# A nanobody against an HTH merR-type domain-containing protein

Target sequence: MAMNAVLAPEGIDSQITATEAATLCGVALCTITKWAREGKLSPSGADERGRKLYRLIDVAKAEYSTRKKARR

Starting nanobody, numbered sequentially along the chain: QVQLQESGGGLVQAGGSLRLSCAASGRTDGIRLMGWFRKAPGKEREFVAAIMRSSGGTYYADSVKGRFAFSRDNAKNTVYLQMNSLKPEDTAVYYCVALVPVDDSGSSTDLTEYWGQGTQVTVSS

In silico complex, binder last:
């Protein structure tokens, strides 16, 4: 049960899979994995099948931090 | 800063349709993501849908997939949520939200959340 997905009183706290994050951000799945390896993104939980879940706001922050690096 | 104004709520019969609008004003160029949440009496706030500005990619809660769809009018900085096949359990106040960088200088990766005032959607059986 993904309790964290329904407990988001302050904001965008929904949990999504890496594949869903890739689709939302318009990037390859390996880019999401790279963000996790670099510490820009950490799992916030797992679904009933053990797939890692990421908070939507954390995915958006990671995408934004990549934009900052690209401007250098 | 960003101001968000929702509209389009109302009373509709089950099976009907509504289109919600969220117009953004202010410093809208920095918006990274826009989305919709809903709050029904006695329930916690629930995610409905989001769109990433940079990619146009979308994500929908399972409870609304296939019934709700984003669209946008880039010229007006407005996103829409088309809600079809409405059910009584869709009754809630719907809030628009935007994620915007804390600053544009690049010294922080944090995002600020801006929320609208909400618009009531009531689906009668």
């Amino acid at each position: 049960m993904a309790m964290n997905a329904v407990l988001a009183p302050e904001g965008i706290d929904s949990q999504i899979t890496a594949t869903e994050a890739a689709t939302l951000c318009g990037v390859a799945l390996c880019t999401i994995t790279k963000w996790a390896r670099e510490g820009k993104l950490s799992p916030s939980g797992a679904d009933e099948r053990g797939r890692k879940l990421y908070r939507l706001i954390d995915v958006a922050k990671a995408e934004y931090s990549t934009r900052k690096k690209a401007r250098r | 800063q960003v101001q968000l104004q929702e509209s389009g709520g109302g009373l509709v019969q089950a099976g009907g349709s509504l289109r919600l609008s969220c117009a953004a004003s202010g410093r809208t160029d920095g918006i990274r993501l826009m989305g919709w949440f809903r709050k029904a009496p006695g329930k916690e706030r629930e995610f409905v849908a989001a769109i990433m500005r940079s990619s146009g990619g979308t994500y929908y809660a399972d409870s609304v997939k296939g019934r709700f769809a984003f669209s946008r009018d880039n010229a007006k900085n407005t996103v829409y949520l088309q809600m079809n096949s409405l059910k009584p359990e869709d009754t809630a106040v719907y809030y628009c939200v935007a994620l915007v960088p804390v600053d544009d200088s690049g010294s922080s990766t944090d995002l600020t959340e801006y929320w609208g005032q909400g618009t009531q959607v009531t689906v009668s059986s």

All structures and binding effects here, however plausible, are computed rather than measured.

## The CDR loops and the target's helices

The first variant is Y59→F + P101→Y. In the starting design, our baseline, Y59 of CDR2 rests against target I16 and E20, and P101 of CDR3 against target Y64. The variant is a poorer predicted binder. It has no reliable placement, so its contacts are unknown. Tyrosine may be too bulky at 101, though the lost hydroxyl at 59 could also matter.

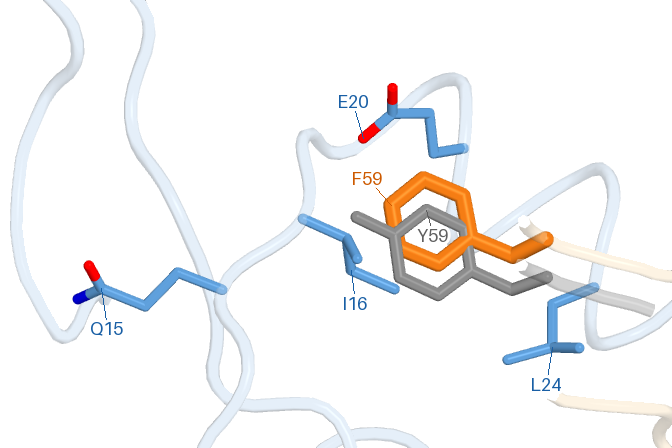
Y59→F near target I16 and E20, with the old side chain gray, the new one orange and target residues blue. Only one of the repeated predictions is pictured each time, with dashes for its possible hydrogen bonds; the text goes by what most predictions agree on, which may be fewer bonds.

L111→P + E113→M alters CDR3, where L111 lies across target A60, K61 and Y64, and E113 meets target G11 and I57. The pair is predicted to destabilize the complex. No dependable pose emerges; proline may distort the loop and give up leucine's broad nonpolar contact.

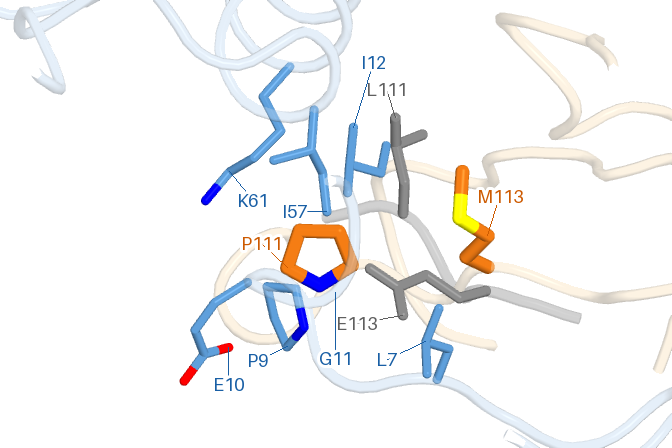
L111→P and E113→M beside target G11, I12, I57 and K61.

Next is L33→P + G106→S. L33 of CDR1 leans on target L56, while the backbone of G106 in CDR3 hydrogen-bonds to target K68. This variant underperforms in silico. Its position is uncertain, and either change could restrict a backbone shape that the loops need.

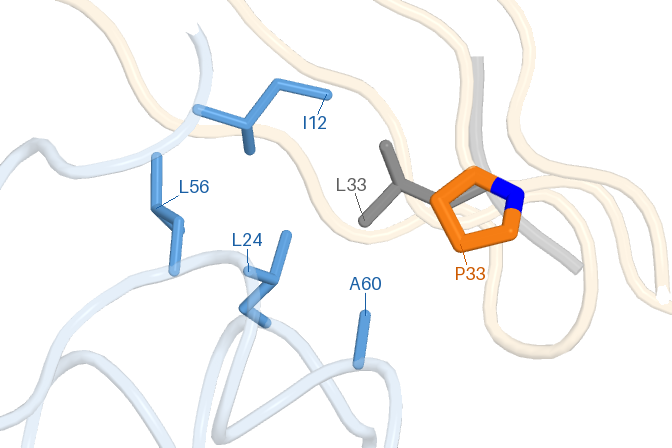
L33→P near target L24, L56 and A60.

## CDR1 and target L56, E63 and R67

R32→T + L33→Y replaces the leucine against target L56 and its neighbor. R32 forms a salt bridge with target E63 and lies against Y64, but also sits near the like-charged R67. Together the changes are predicted to weaken binding. With no trustworthy pose, crowding by the tyrosine is only a possibility.

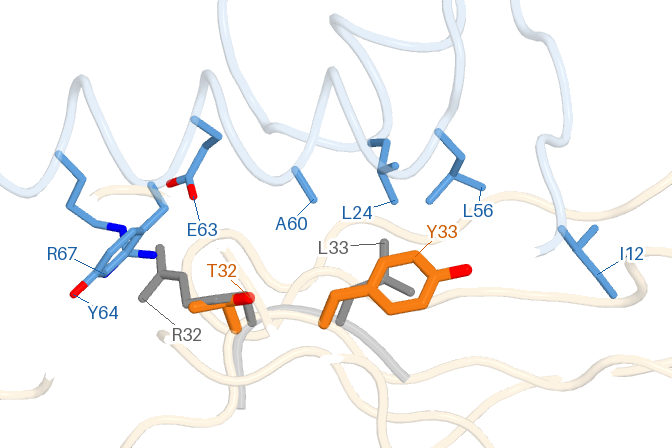
R32→T and L33→Y facing target L56, E63, Y64 and R67.

R32→Y + E113→L removes the same salt bridge, along with the glutamate beside target G11 and I57. The result is a poorer predicted binder, and its contacts cannot be read. Both hydrophobic replacements of E113 have now accompanied a setback, suggesting a preference for a polar residue, although neither is tested alone.

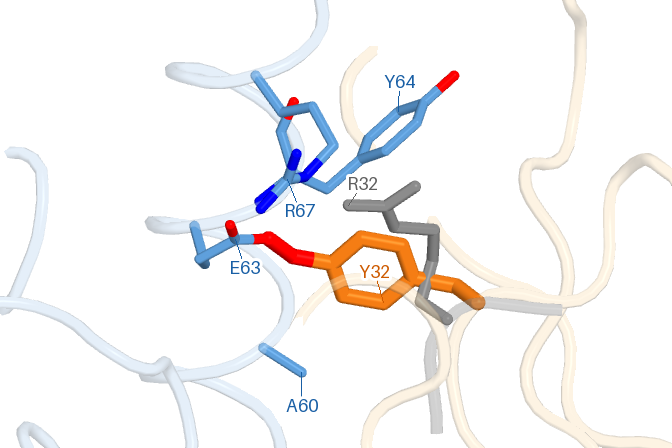
R32→Y among target A60, E63, Y64 and R67.

R32→Q + T109→V pairs a neutral amide at 32 with a change to the CDR3 threonine touching target S65. Predicted binding is about the same, and the baseline stays. Q32 keeps the Y64 contact and hydrogen-bonds to target R67, perhaps offsetting the lost bridge. V109, similar in shape to threonine, still meets S65.

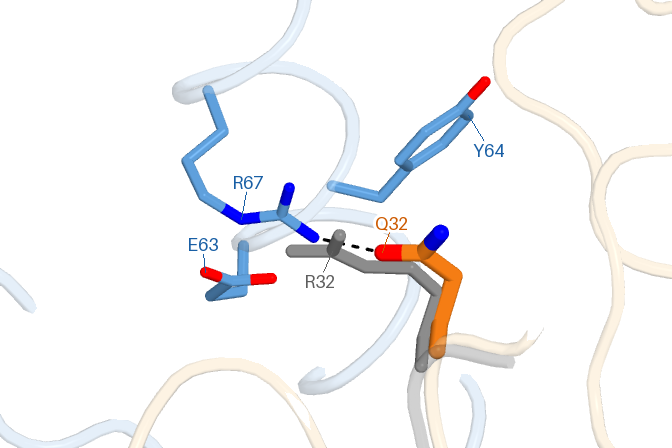
R32→Q beside target E63, Y64 and R67.

R32→S + S54→G changes both partners of target E63: the arginine and a CDR2 serine that hydrogen-bonds to it. The variant performs on a par with the baseline in silico and is not kept. Both new residues merely graze the target. These bonds seem dispensable, possibly because removing arginine also relieves repulsion from target R67.

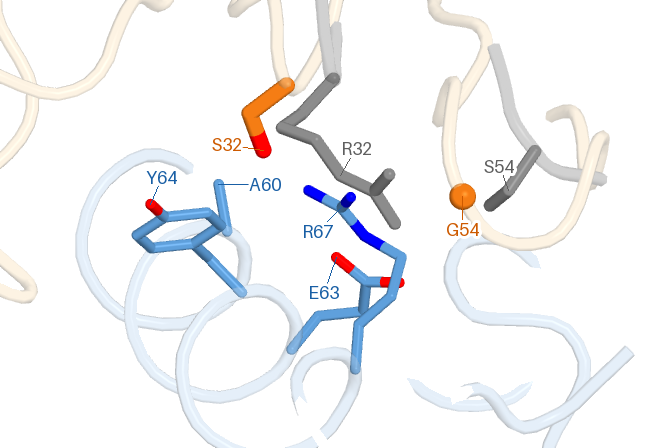
R32→S and S54→G near target E63, Y64 and R67.

## Around target Y64 and L24

D103→G removes a CDR3 side chain that only brushes target Y64. Predicted stability is essentially unchanged, so D103 remains. Glycine makes no lasting contact, and the aspartate probably contributes little in this baseline.

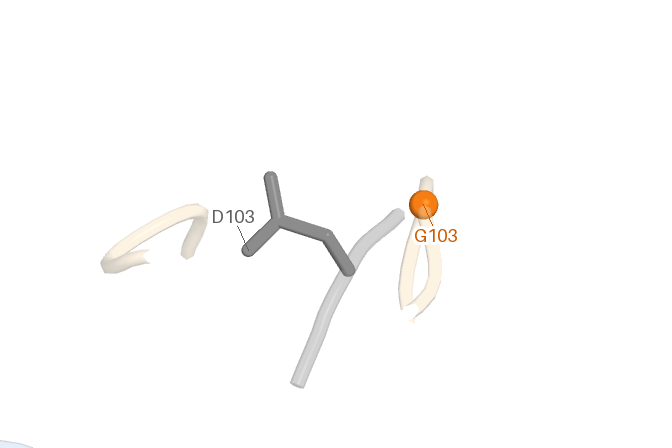
D103→G, with no target residue close enough to be drawn.

R32→F + L33→F puts aromatic rings in place of the residues contacting target E63, Y64 and L56. This is predicted to destabilize the complex, and no clear binding mode is found. Every replacement of L33 has come with a poorer result, whereas position 32 accepts glutamine and serine. Leucine may fit especially well, but a second change always clouds the comparison.

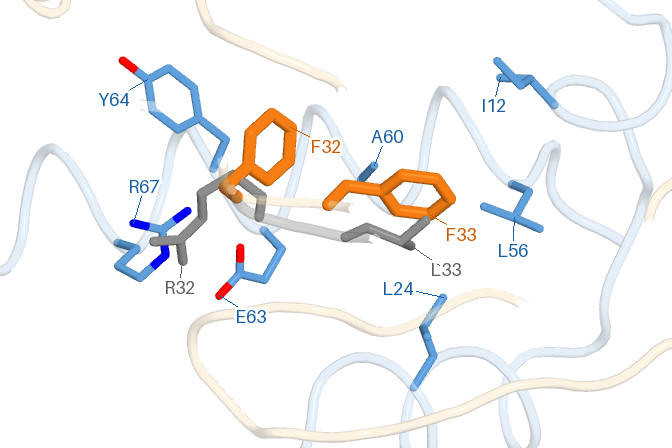
R32→F and L33→F facing target L24, L56, E63 and Y64.

S55→L changes a CDR2 serine that hydrogen-bonds to the backbone of target L24 and nestles against C25. On its own, it is predicted to weaken binding. The pose is unresolved, but leucine lacks a hydroxyl and is much larger, so a lost bond or crowding is the likely cause.

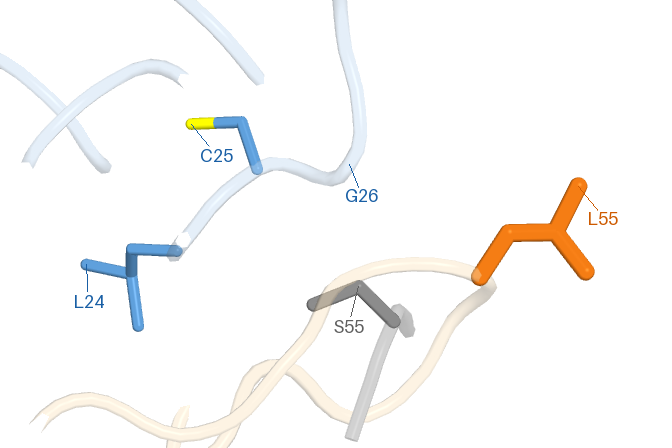
S55→L beside target L24, C25 and G26.

## The charged edges at target E20 and K68

R32→N + Y59→D replaces the arginine bridging to target E63 and the tyrosine against target I16 and E20. The variant outperforms the baseline in silico and takes its place. N32 hydrogen-bonds to E63 without bringing a positive charge near R67, which may help. Binder M52 gains contact with target C25, and framework W115 with target I12. Yet D59 touches the like-charged E20, and binder D62 now lies near it too. The contacts therefore do not fully explain the gain, and neither change can claim it alone.

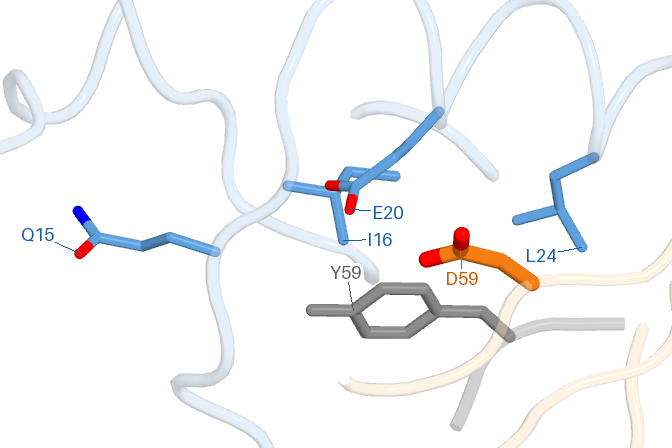
Y59→D near target I16, E20 and L24.

S107→D changes a CDR3 serine in only glancing contact with target K68. It is predicted to strengthen binding and is carried forward. D107 itself still scarcely reaches K68, but its neighbors engage: the D103 backbone hydrogen-bonds to K68, and D104 gains a hydrogen bond to target Y64 and a salt bridge with R71. Extra negative charge may settle the loop against this basic stretch.

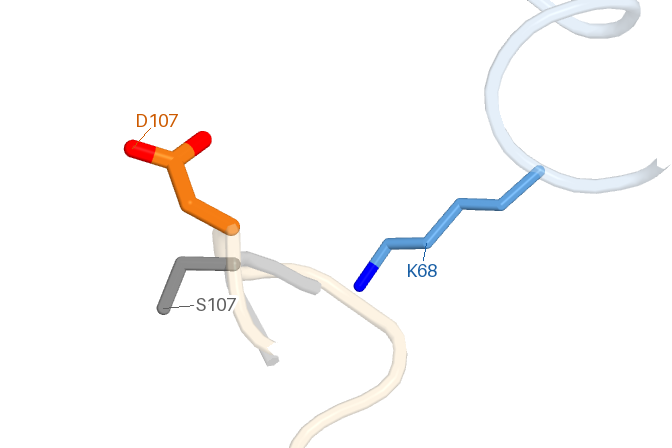
S107→D beside target K68.

## Target I12 and the helix from I57 to R71

R53→M + V97→F combines a CDR2 position that has no persistent target contact with the valine against target I12, at the base of CDR3. The variant is a better predicted binder and becomes the baseline. M53 remains out of contact, while F97 meets I12 with a larger nonpolar surface. That is a plausible source of the gain, though losing the charge at 53 could contribute. Binder L33 regains target L56, and framework K65 forms a salt bridge with target E20. Binder F37, M52 and S55 lose their contacts with target S14, A60 and C25, respectively.

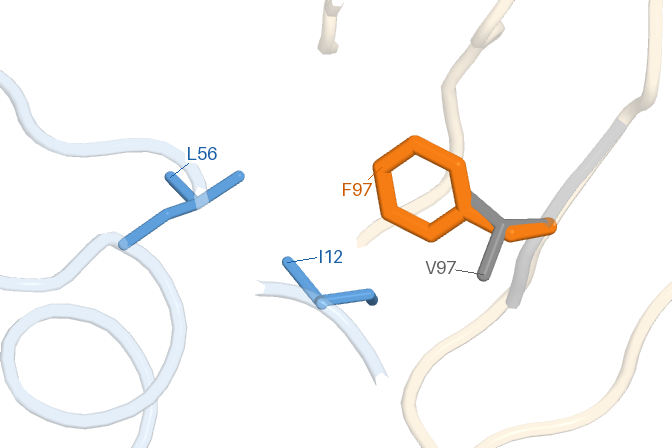
V97→F near target I12 and L56.

D29→S + D104→P removes two aspartates. D29 in CDR1 has no regular partner, whereas D104 bonds to target Y64, K68 and R71. Predicted binding hardly moves, and the baseline is retained. S29 stays clear of the target, P104 only skims Y64 and K68, and binder N32 loses its bond to target E63. The contacts do not explain why these losses cost so little.

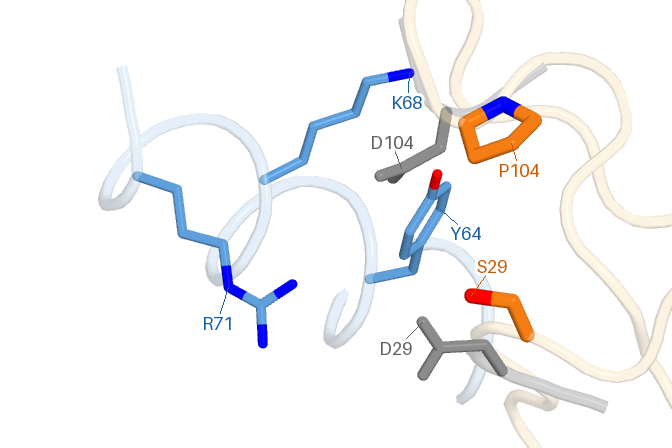
D29→S and D104→P, with target Y64, K68 and R71.

L99→V + D110→W shortens the CDR3 leucine against target I12 and I57 and replaces an aspartate that by now only grazes target K61. The variant is a comparable predicted binder and is not adopted. V99 keeps I57 but not I12, and W110 finds no stable contact. Binder D103 and D104 lose their hydrogen bonds to the target, while M52 and S55 recover target A60 and C25, and the T109 backbone bonds to K61. These shifts may cancel out.

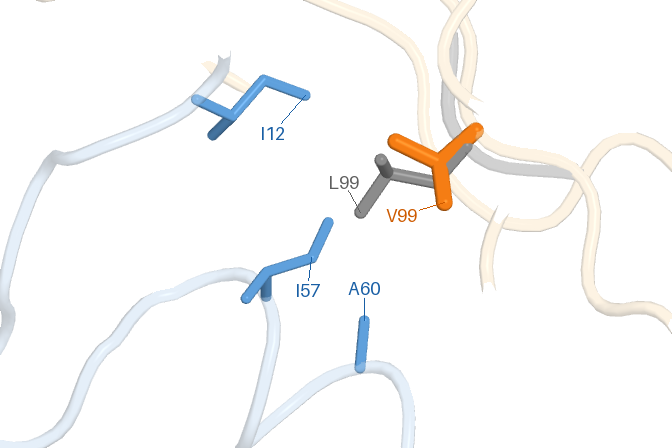
L99→V near target I12, I57 and A60.

G57→A + L111→K enlarges a CDR2 glycine at the fringe of target T23 and L24 and replaces the leucine against target A60, K61 and Y64. The pair is predicted to destabilize the complex severely. No credible pose results. Lysine would bring charge into a nonpolar contact beside K61, and the earlier proline result also suggests that leucine matters here, but alanine at 57 may share the blame.

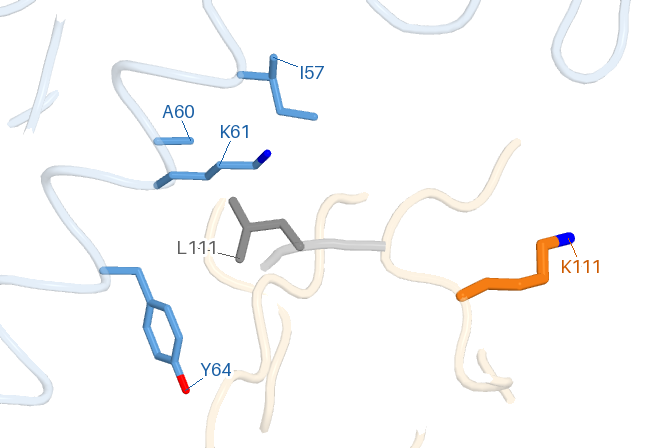
L111→K laid onto the baseline's pose, near target I57, A60, K61 and Y64.

## What the predictions favor

The best design carries R32→N + R53→M + Y59→D + V97→F + S107→D. It is a far better predicted binder than the start, with an interface modelled at moderate confidence.

Final sequence: QVQLQESGGGLVQAGGSLRLSCAASGRTDGINLMGWFRKAPGKEREFVAAIMMSSGGTDYADSVKGRFAFSRDNAKNTVYLQMNSLKPEDTAVYYCFALVPVDDSGDSTDLTEYWGQGTQVTVSS

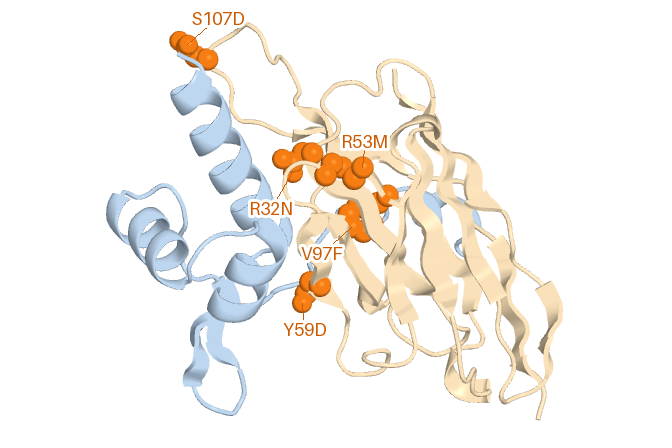
The final complex, with the target pale blue, the binder pale orange and the changed side chains as orange spheres.

The predictions favor nonpolar cover for target I12, supplied by binder F37, F97, L99 and W115. They also favor keeping L33 against target L24 and L56, and L111 against target A60, K61 and Y64, although the evidence for both comes from paired changes.

Around these contacts, polar residues suit the target: small S55 at the L24 backbone, neutral N32 at E63, and E113, which in the final model hydrogen-bonds to the I12 backbone. An acidic CDR3 complements target K68, R71 and R72; in that model D104 pairs with R71 and D107 with R72, though D104 appears replaceable.

The clearest thing to avoid is a bulky nonpolar residue at binder position 55. With less certainty, the predictions also disfavor aromatics at 32, 33 and 101, proline at 33 or 111, hydrophobic replacements for E113, and positive charge at 111.